User: How can a nanobody grip a mostly helical site where greasy side chains sit among acidic and basic ones? It has to cover the former without burying the latter unpaired. The target is the PqqA binding protein of Rhodopseudomonas palustris.

Target sequence: MAPRRISVSETCRPVLPRHARLKFDDTRQRWVILAPERVLAPDEIAVEILQLCDGACDVAAIIDALAAKYTADRAEIGRDVMAMLQDLADKGFLTEARETAP

Starting nanobody: QVQLVETGGGLVQPGGSLRLSCTASGFTFSDHIMNWVRQAPGKGLEWLSGIQLSNVFPSYADSVKGRFTISRDNAKNTLYLQMNSLQPDDTAVYFCARSSDHVPGRDPENLDYWGQGTQVTVSS

Predicted starting complex, target first:
């Protein structure tokens, strides 16, 4: 299974690829991203952002929701979110929802 | 060259407070996720807290949540850790460390540059 690499933009609708899932590990009391040959241990902020990556919300909407929740400057939050999402995409833990184009 | 220098450690009584500082040089501080990690005597490395490029997204290990506060001042190239309600189990060498990428994570193996550490001792 080859990872799909995308260039993340505010119009992307990010989602975990089919063979990766975000799961709370009750034994170790922490979140993990499970994939066939590796496990990544995101922190609580990365988990919050990834829980919004449902394939239906674009990155702009994700940034707007977080800016509202944290009462923070959108440009600062946008930079943080975009940097994280691009690195996850580069590592193969994030892809774009693929729907039939209108 | 990348340098991280921690200050602010010392001896404190249980219930006390300390503020650690980490001064960064040799890289664009504001472009990097920064972290605090500690190592108690005879123990492995324990990730404590991380903060992304601004002060918006701090994160904490359960062991310190509610007692420790991470922050950064990008104009001063400085990372901070405010530690309150300190207990003997908090005794450790505390390290400032830079993330190797922009994915906030809890794994010390993803930290590429480390300071020399500052000793914090909590004893009555």

Expert: Each mutation has to be weighed for shape, charge and hydrogen bonding. The structures and outcomes here are all computed, so experiments might tell a different story. Each step is compared with the baseline, the best design so far. Numbering runs sequentially along each chain, with no antibody scheme.

User: What does L53P+H102F do to the binder?

Expert: In CDR2, Leu53 rests against target Arg79 and Asp80, with a backbone hydrogen bond to the latter. In CDR3, His102 touches target Ala83 and Asp87, bonding to the aspartate through both backbone and side chain. The pair is predicted to be very harmful. No reliable complex emerges, though proline lacks a backbone NH and phenylalanine a polar group, so either could cost a bond.

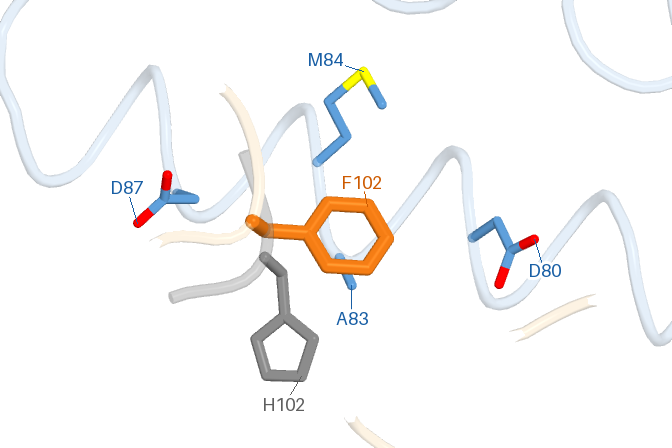
H102F beside target Asp80, Ala83, Met84 and Asp87, with the old side chain gray, the new one orange and target residues blue. Throughout, dashed lines are the polar contacts of just the one model drawn; only those that persist from model to model count as bonds in the text.

User: What about P58Y+H102N?

Expert: Pro58 in CDR2 only grazes target Glu44 and Ile45, while His102 holds target Asp87. This is predicted to be helpful and becomes the baseline. Asn102 keeps both hydrogen bonds, Tyr58 just brushes Ile45, and binder Ser54 loses its bond to target Asp80. These contacts do not explain the gain.

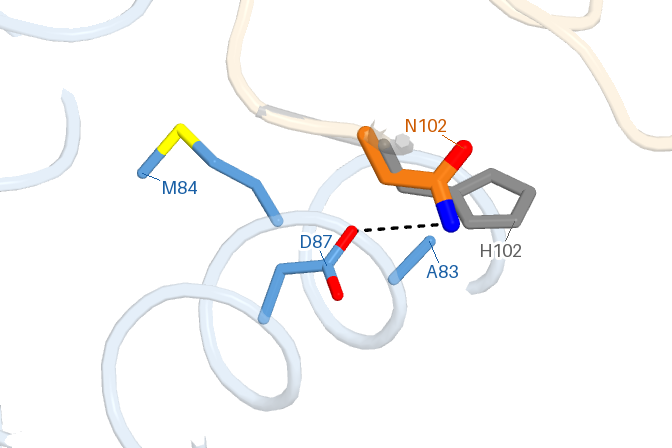
H102N with target Ala83, Met84 and Asp87.

User: How does S54Y+P104H fare?

Expert: Ser54 touches target Glu76. Pro104 in CDR3 lies against target Asp43, Ala46 and Met84, bonding backbone to backbone with Asp43. The step is predicted to be harmful. Tyr54 adds a hydrogen bond to target Arg79, but His104 trades the proline's contacts for target Leu40, which may cost more than the tyrosine supplies.

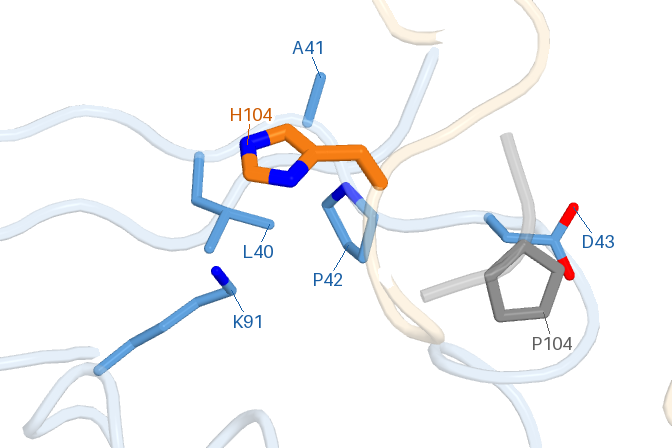
P104H, with the old binder overlaid on the new pose, near target Leu40, Ala41, Pro42, Asp43 and Lys91.

User: And L53K alone?

Expert: Leu53 sits against target Arg79 and Asp80. Lysine here is predicted to be very harmful, leaving no dependable pose. A positive charge might suit Asp80, but repulsion from Arg79 and the loss of leucine's packing plausibly matter more.

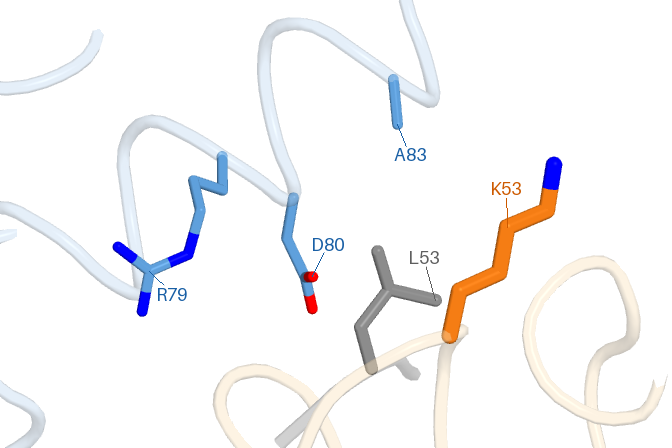
L53K with target Arg79, Asp80 and Ala83.

User: What happens with Y58T+D101R?

Expert: Tyr58 skims target Ile45. Asp101 in CDR3 forms a salt bridge with target Lys91, while lying near the like-charged target Asp87. Together the mutations are predicted to be very harmful. Thr58 still skims Ile45, and Arg101 hardly reaches Asp87. The charge reversal seems to sacrifice one salt bridge without making another, though losing the tyrosine may contribute.

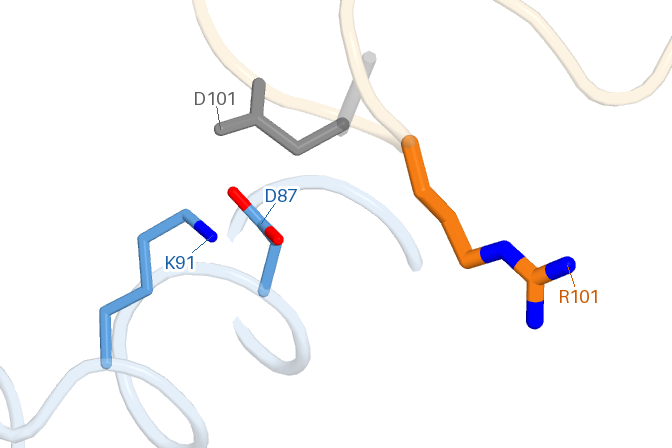
D101R with target Asp87 and Lys91.

User: What about D101S+N102F?

Expert: Asp101 pairs with target Lys91, and Asn102 bonds to target Asp87. The prediction is that this is harmful. Ser101 offers Lys91 a hydrogen bond in place of the salt bridge. Phe102 reaches target Met84 but has no side-chain bond to Asp87, and binder Ser59 and Pro104 lose their bonds to target Asp43. Extra packing apparently cannot repay these polar losses.

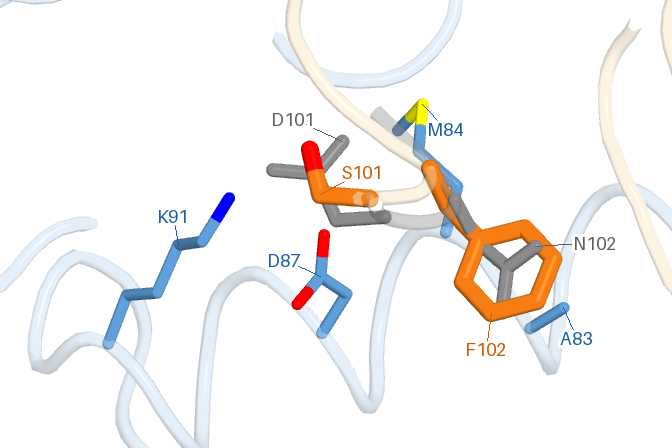
D101S+N102F with target Ala83, Met84, Asp87 and Lys91.

User: What does N102H do?

Expert: Asn102 touches target Ala83 besides bonding to target Asp87. Restoring histidine is predicted to be helpful, and it is carried forward. It keeps those interactions and also lies against Asp87, so the ring probably adds packing at no polar cost. The baseline now differs from the start only by P58Y, which implies that the tyrosine helps too.

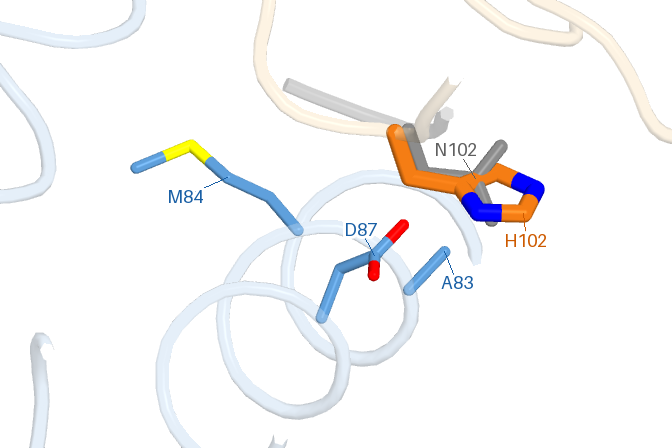
N102H with target Ala83, Met84 and Asp87.

User: And S59H+H102R?

Expert: Ser59 in CDR2 touches target Asp43 and Glu44 and hydrogen bonds to the former, while His102 grips target Asp87. This combination is predicted to be very harmful. His59 keeps the Asp43 bond, but Arg102 touches only target Ala83, and the binder's framework Lys65 loses its salt bridge to Glu44. Opposite charge alone seems insufficient to engage Asp87.

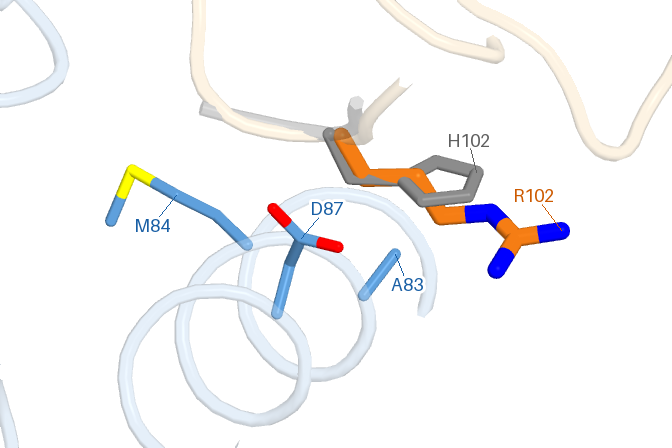
H102R with target Ala83, Met84 and Asp87.

User: How about S59K+D101R?

Expert: Ser59 bonds to target Asp43, and Asp101 to target Lys91. Replacing both is predicted to be very harmful. Without a trustworthy pose the cause is uncertain, but lysine may be too long for the serine's place, and arginine may repel Lys91.

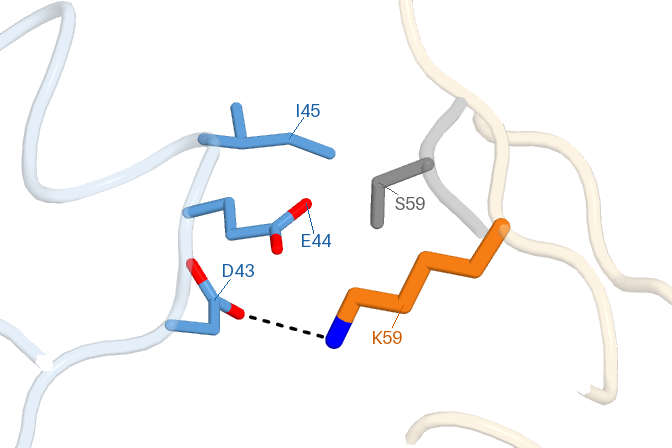
S59K with target Asp43, Glu44 and Ile45.

User: What comes of Q52N?

Expert: Gln52 in CDR2 leans on target Asp80. Shortening it to asparagine is predicted to be harmful. Asn52 scarcely meets Asp80, and binder Phe57 and Ser59 lose some packing, although binder Leu53 and Ser54 gain hydrogen bonds. The shorter amide may still take up room while contributing little.

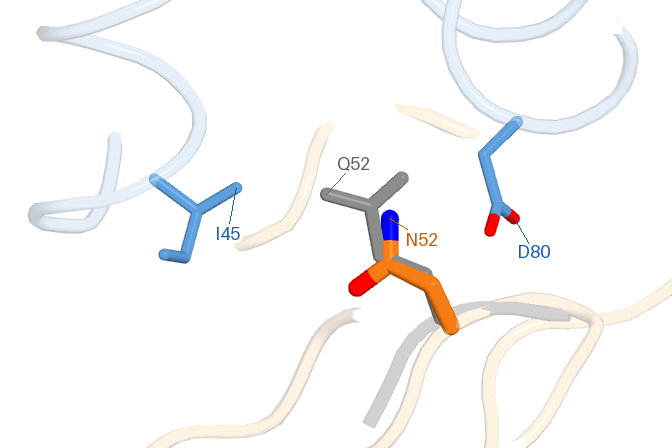
Q52N with target Ile45 and Asp80.

User: And S59Y?

Expert: Ser59 nestles by target Asp43 and Glu44. Tyrosine is predicted to be harmful there. It contacts target Asp43 and Ile45 but drops the serine's hydrogen bond, and binder Lys65 again parts from Glu44. That salt bridge also disappears with His59, suggesting that bulk here disturbs the local fit.

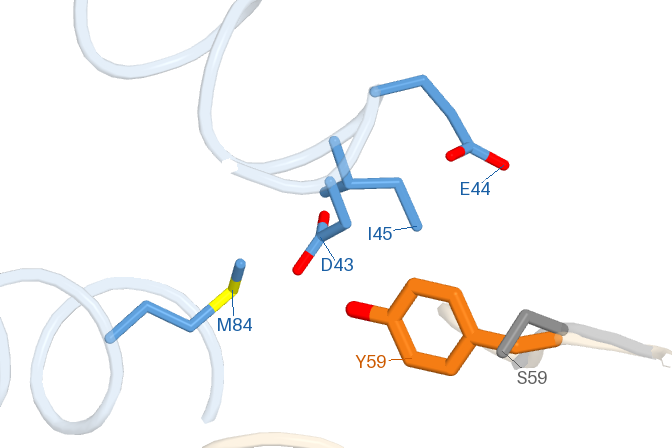
S59Y, with the old binder overlaid on the new pose, near target Asp43, Glu44, Ile45 and Met84.

User: What about Y58P+P104F?

Expert: Tyr58 brushes target Ile45, and Pro104 sits on target Asp43, Ala46 and Met84. The step is predicted to be harmless, about level with the baseline, which stays. Pro58 makes no lasting contact. Phe104 gives up the Asp43 backbone bond and lies among target Ile33, Leu40, Ala41, Pro42 and Lys91. Its new packing may roughly offset the losses.

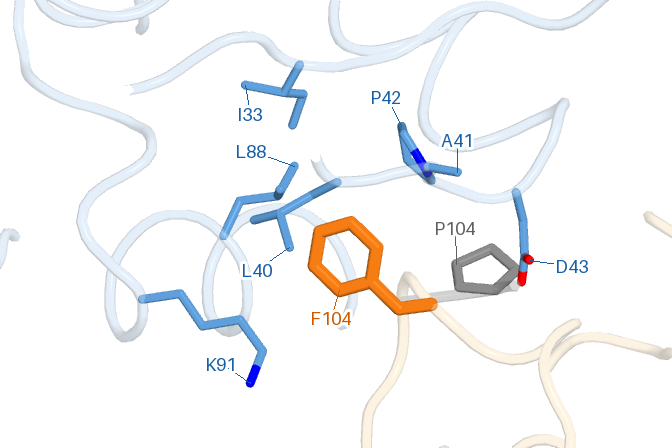
P104F, with the old binder overlaid on the new pose, near target Ile33, Leu40, Ala41, Pro42, Asp43, Leu88 and Lys91.

User: And Q52G+P104F?

Expert: Gln52 touches target Asp80, and Pro104 has its backbone bond to target Asp43. This pairing is predicted to be helpful and becomes the baseline. Phe104 now keeps that bond and settles against target Ile45, Ala46 and Asp80. Gly52 makes little contact, while binder Phe57 gains target Ile49. Glycine plausibly clears room for the ring, though neither mutation is tested alone.

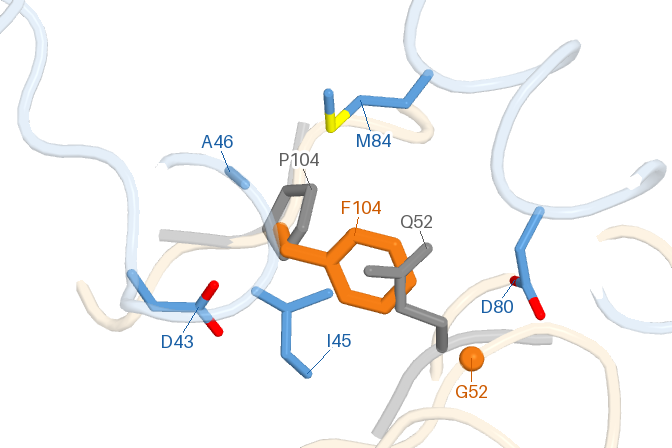
Q52G+P104F with target Asp43, Ile45, Ala46, Asp80 and Met84.

User: What does L53R+V103L do?

Expert: Leu53 covers target Arg79 and Asp80, and Val103 in CDR3 meets target Met84 and Leu88. The change is predicted to be very harmful. The binder shifts, with Arg53 keeping its backbone bond but lying on target Ala83, and Leu103 moving to target Leu40, Ala41 and Pro42. Repulsion from Arg79 or leucine's extra bulk could drive the shift.

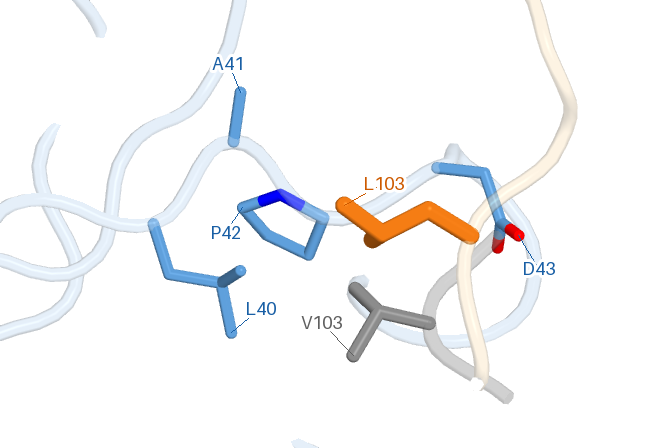
V103L, with the old binder overlaid on the new pose, near target Leu40, Ala41, Pro42 and Asp43.

User: How does V103W+F104N fare?

Expert: Val103 contacts target Met84 and Leu88, and Phe104 covers target Ile45, Ala46 and Asp80. These mutations are predicted to be harmful. Trp103 spreads widely and takes over the backbone bond to target Asp43, while Asn104 moves to target Ala41. Binder Asp101 loses its salt bridge to target Lys91. The broad new contact probably comes at the expense of the loop's fit.

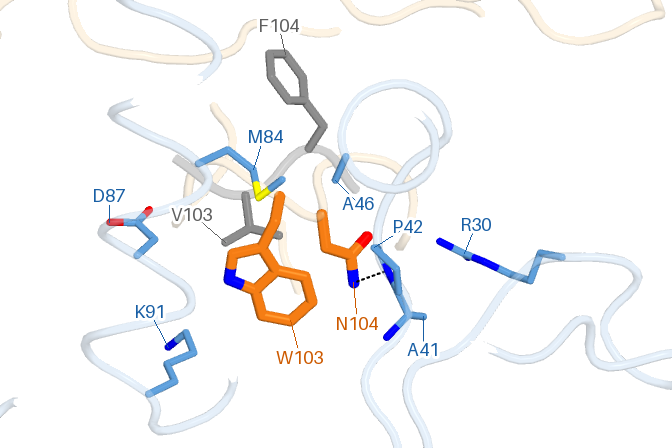
V103W+F104N with target Arg30, Ala41, Pro42, Ala46, Met84, Asp87 and Lys91.

User: What about L53P+H102Y?

Expert: Leu53 bonds through its backbone to target Asp80, and His102 engages target Asp87. The outcome is predicted to be very harmful, with no credible complex. Proline may remove the backbone bond and tyrosine may be too long for Asp87, but their effects cannot be separated.

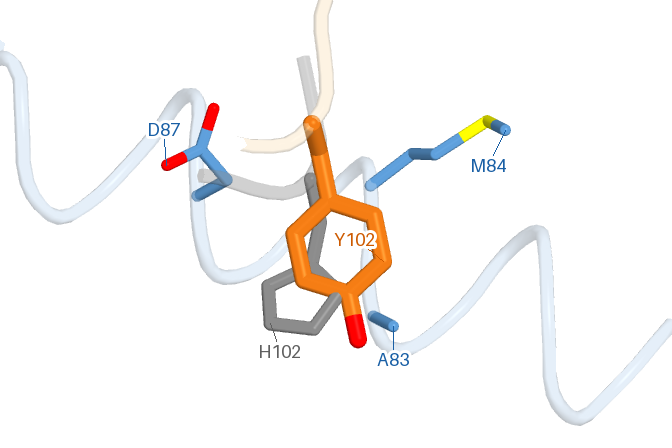
H102Y with target Ala83, Met84 and Asp87.

User: And V56N+H102M?

Expert: Val56 in CDR2 rests on target Ala72 and Ile77, while His102 bonds to target Asp87. This step is predicted to be very harmful. Asn56 keeps those neighbors and adds a hydrogen bond to target Glu76. Met102 gains target Met84 but loses both Asp87 bonds. That loss, or placing an amide on a nonpolar patch, could be responsible.

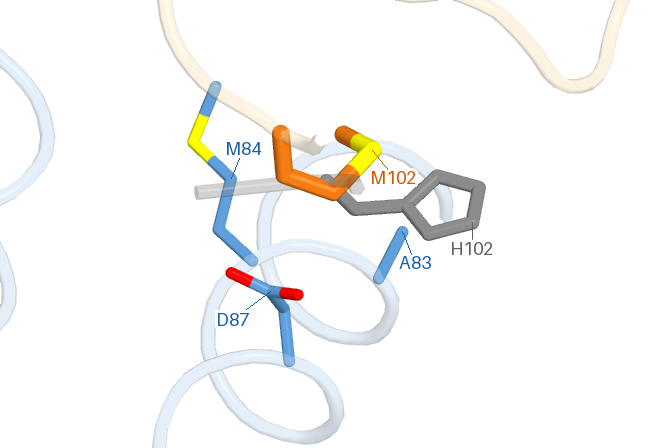
H102M with target Ala83, Met84 and Asp87.

User: Which design comes out best, and what does this target want?

Expert: The best carries Q52G+P58Y+P104F. It is predicted to be far better than the start, with a confidently modelled interface.

Final sequence: QVQLVETGGGLVQPGGSLRLSCTASGFTFSDHIMNWVRQAPGKGLEWLSGIGLSNVFYSYADSVKGRFTISRDNAKNTLYLQMNSLQPDDTAVYFCARSSDHVFGRDPENLDYWGQGTQVTVSS

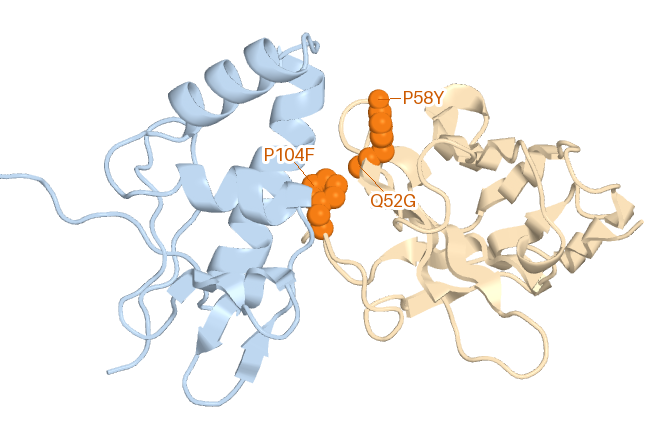
The whole final complex, with the target pale blue, the binder pale orange and side chains that differ from the start as orange spheres.

The predictions favor nonpolar packing surrounded by well-placed polar partners. In the binder's CDR2, that means Leu53 on target Arg79 and Asp80, Val56 on target Ala72 and Ile77, and aromatic Phe57 among target Ile45, Ile49, Tyr70 and Ile77. Small, polar Ser59 suits target Asp43, and Tyr58 is favored for reasons its contacts leave unclear.

In CDR3, they favor acidic Asp101 for target Lys91, His102 to both pack against and hydrogen bond with target Asp87, and compact Val103 on target Met84 and Leu88. Phe104, paired with binder Gly52, covers target Ile45 and Ala46 while keeping the backbone bond to Asp43. Binder Asp31 and Arg106 add salt bridges to target Arg79 and Glu44, though no step tests them.

The predictions argue against proline or positive charge at binder position 53, bulk at 59 or 103, arginine at 101, and side chains at 102 that give up the bond to Asp87. Of these warnings, only L53K and S59Y rest on single mutations, so the others are less certain.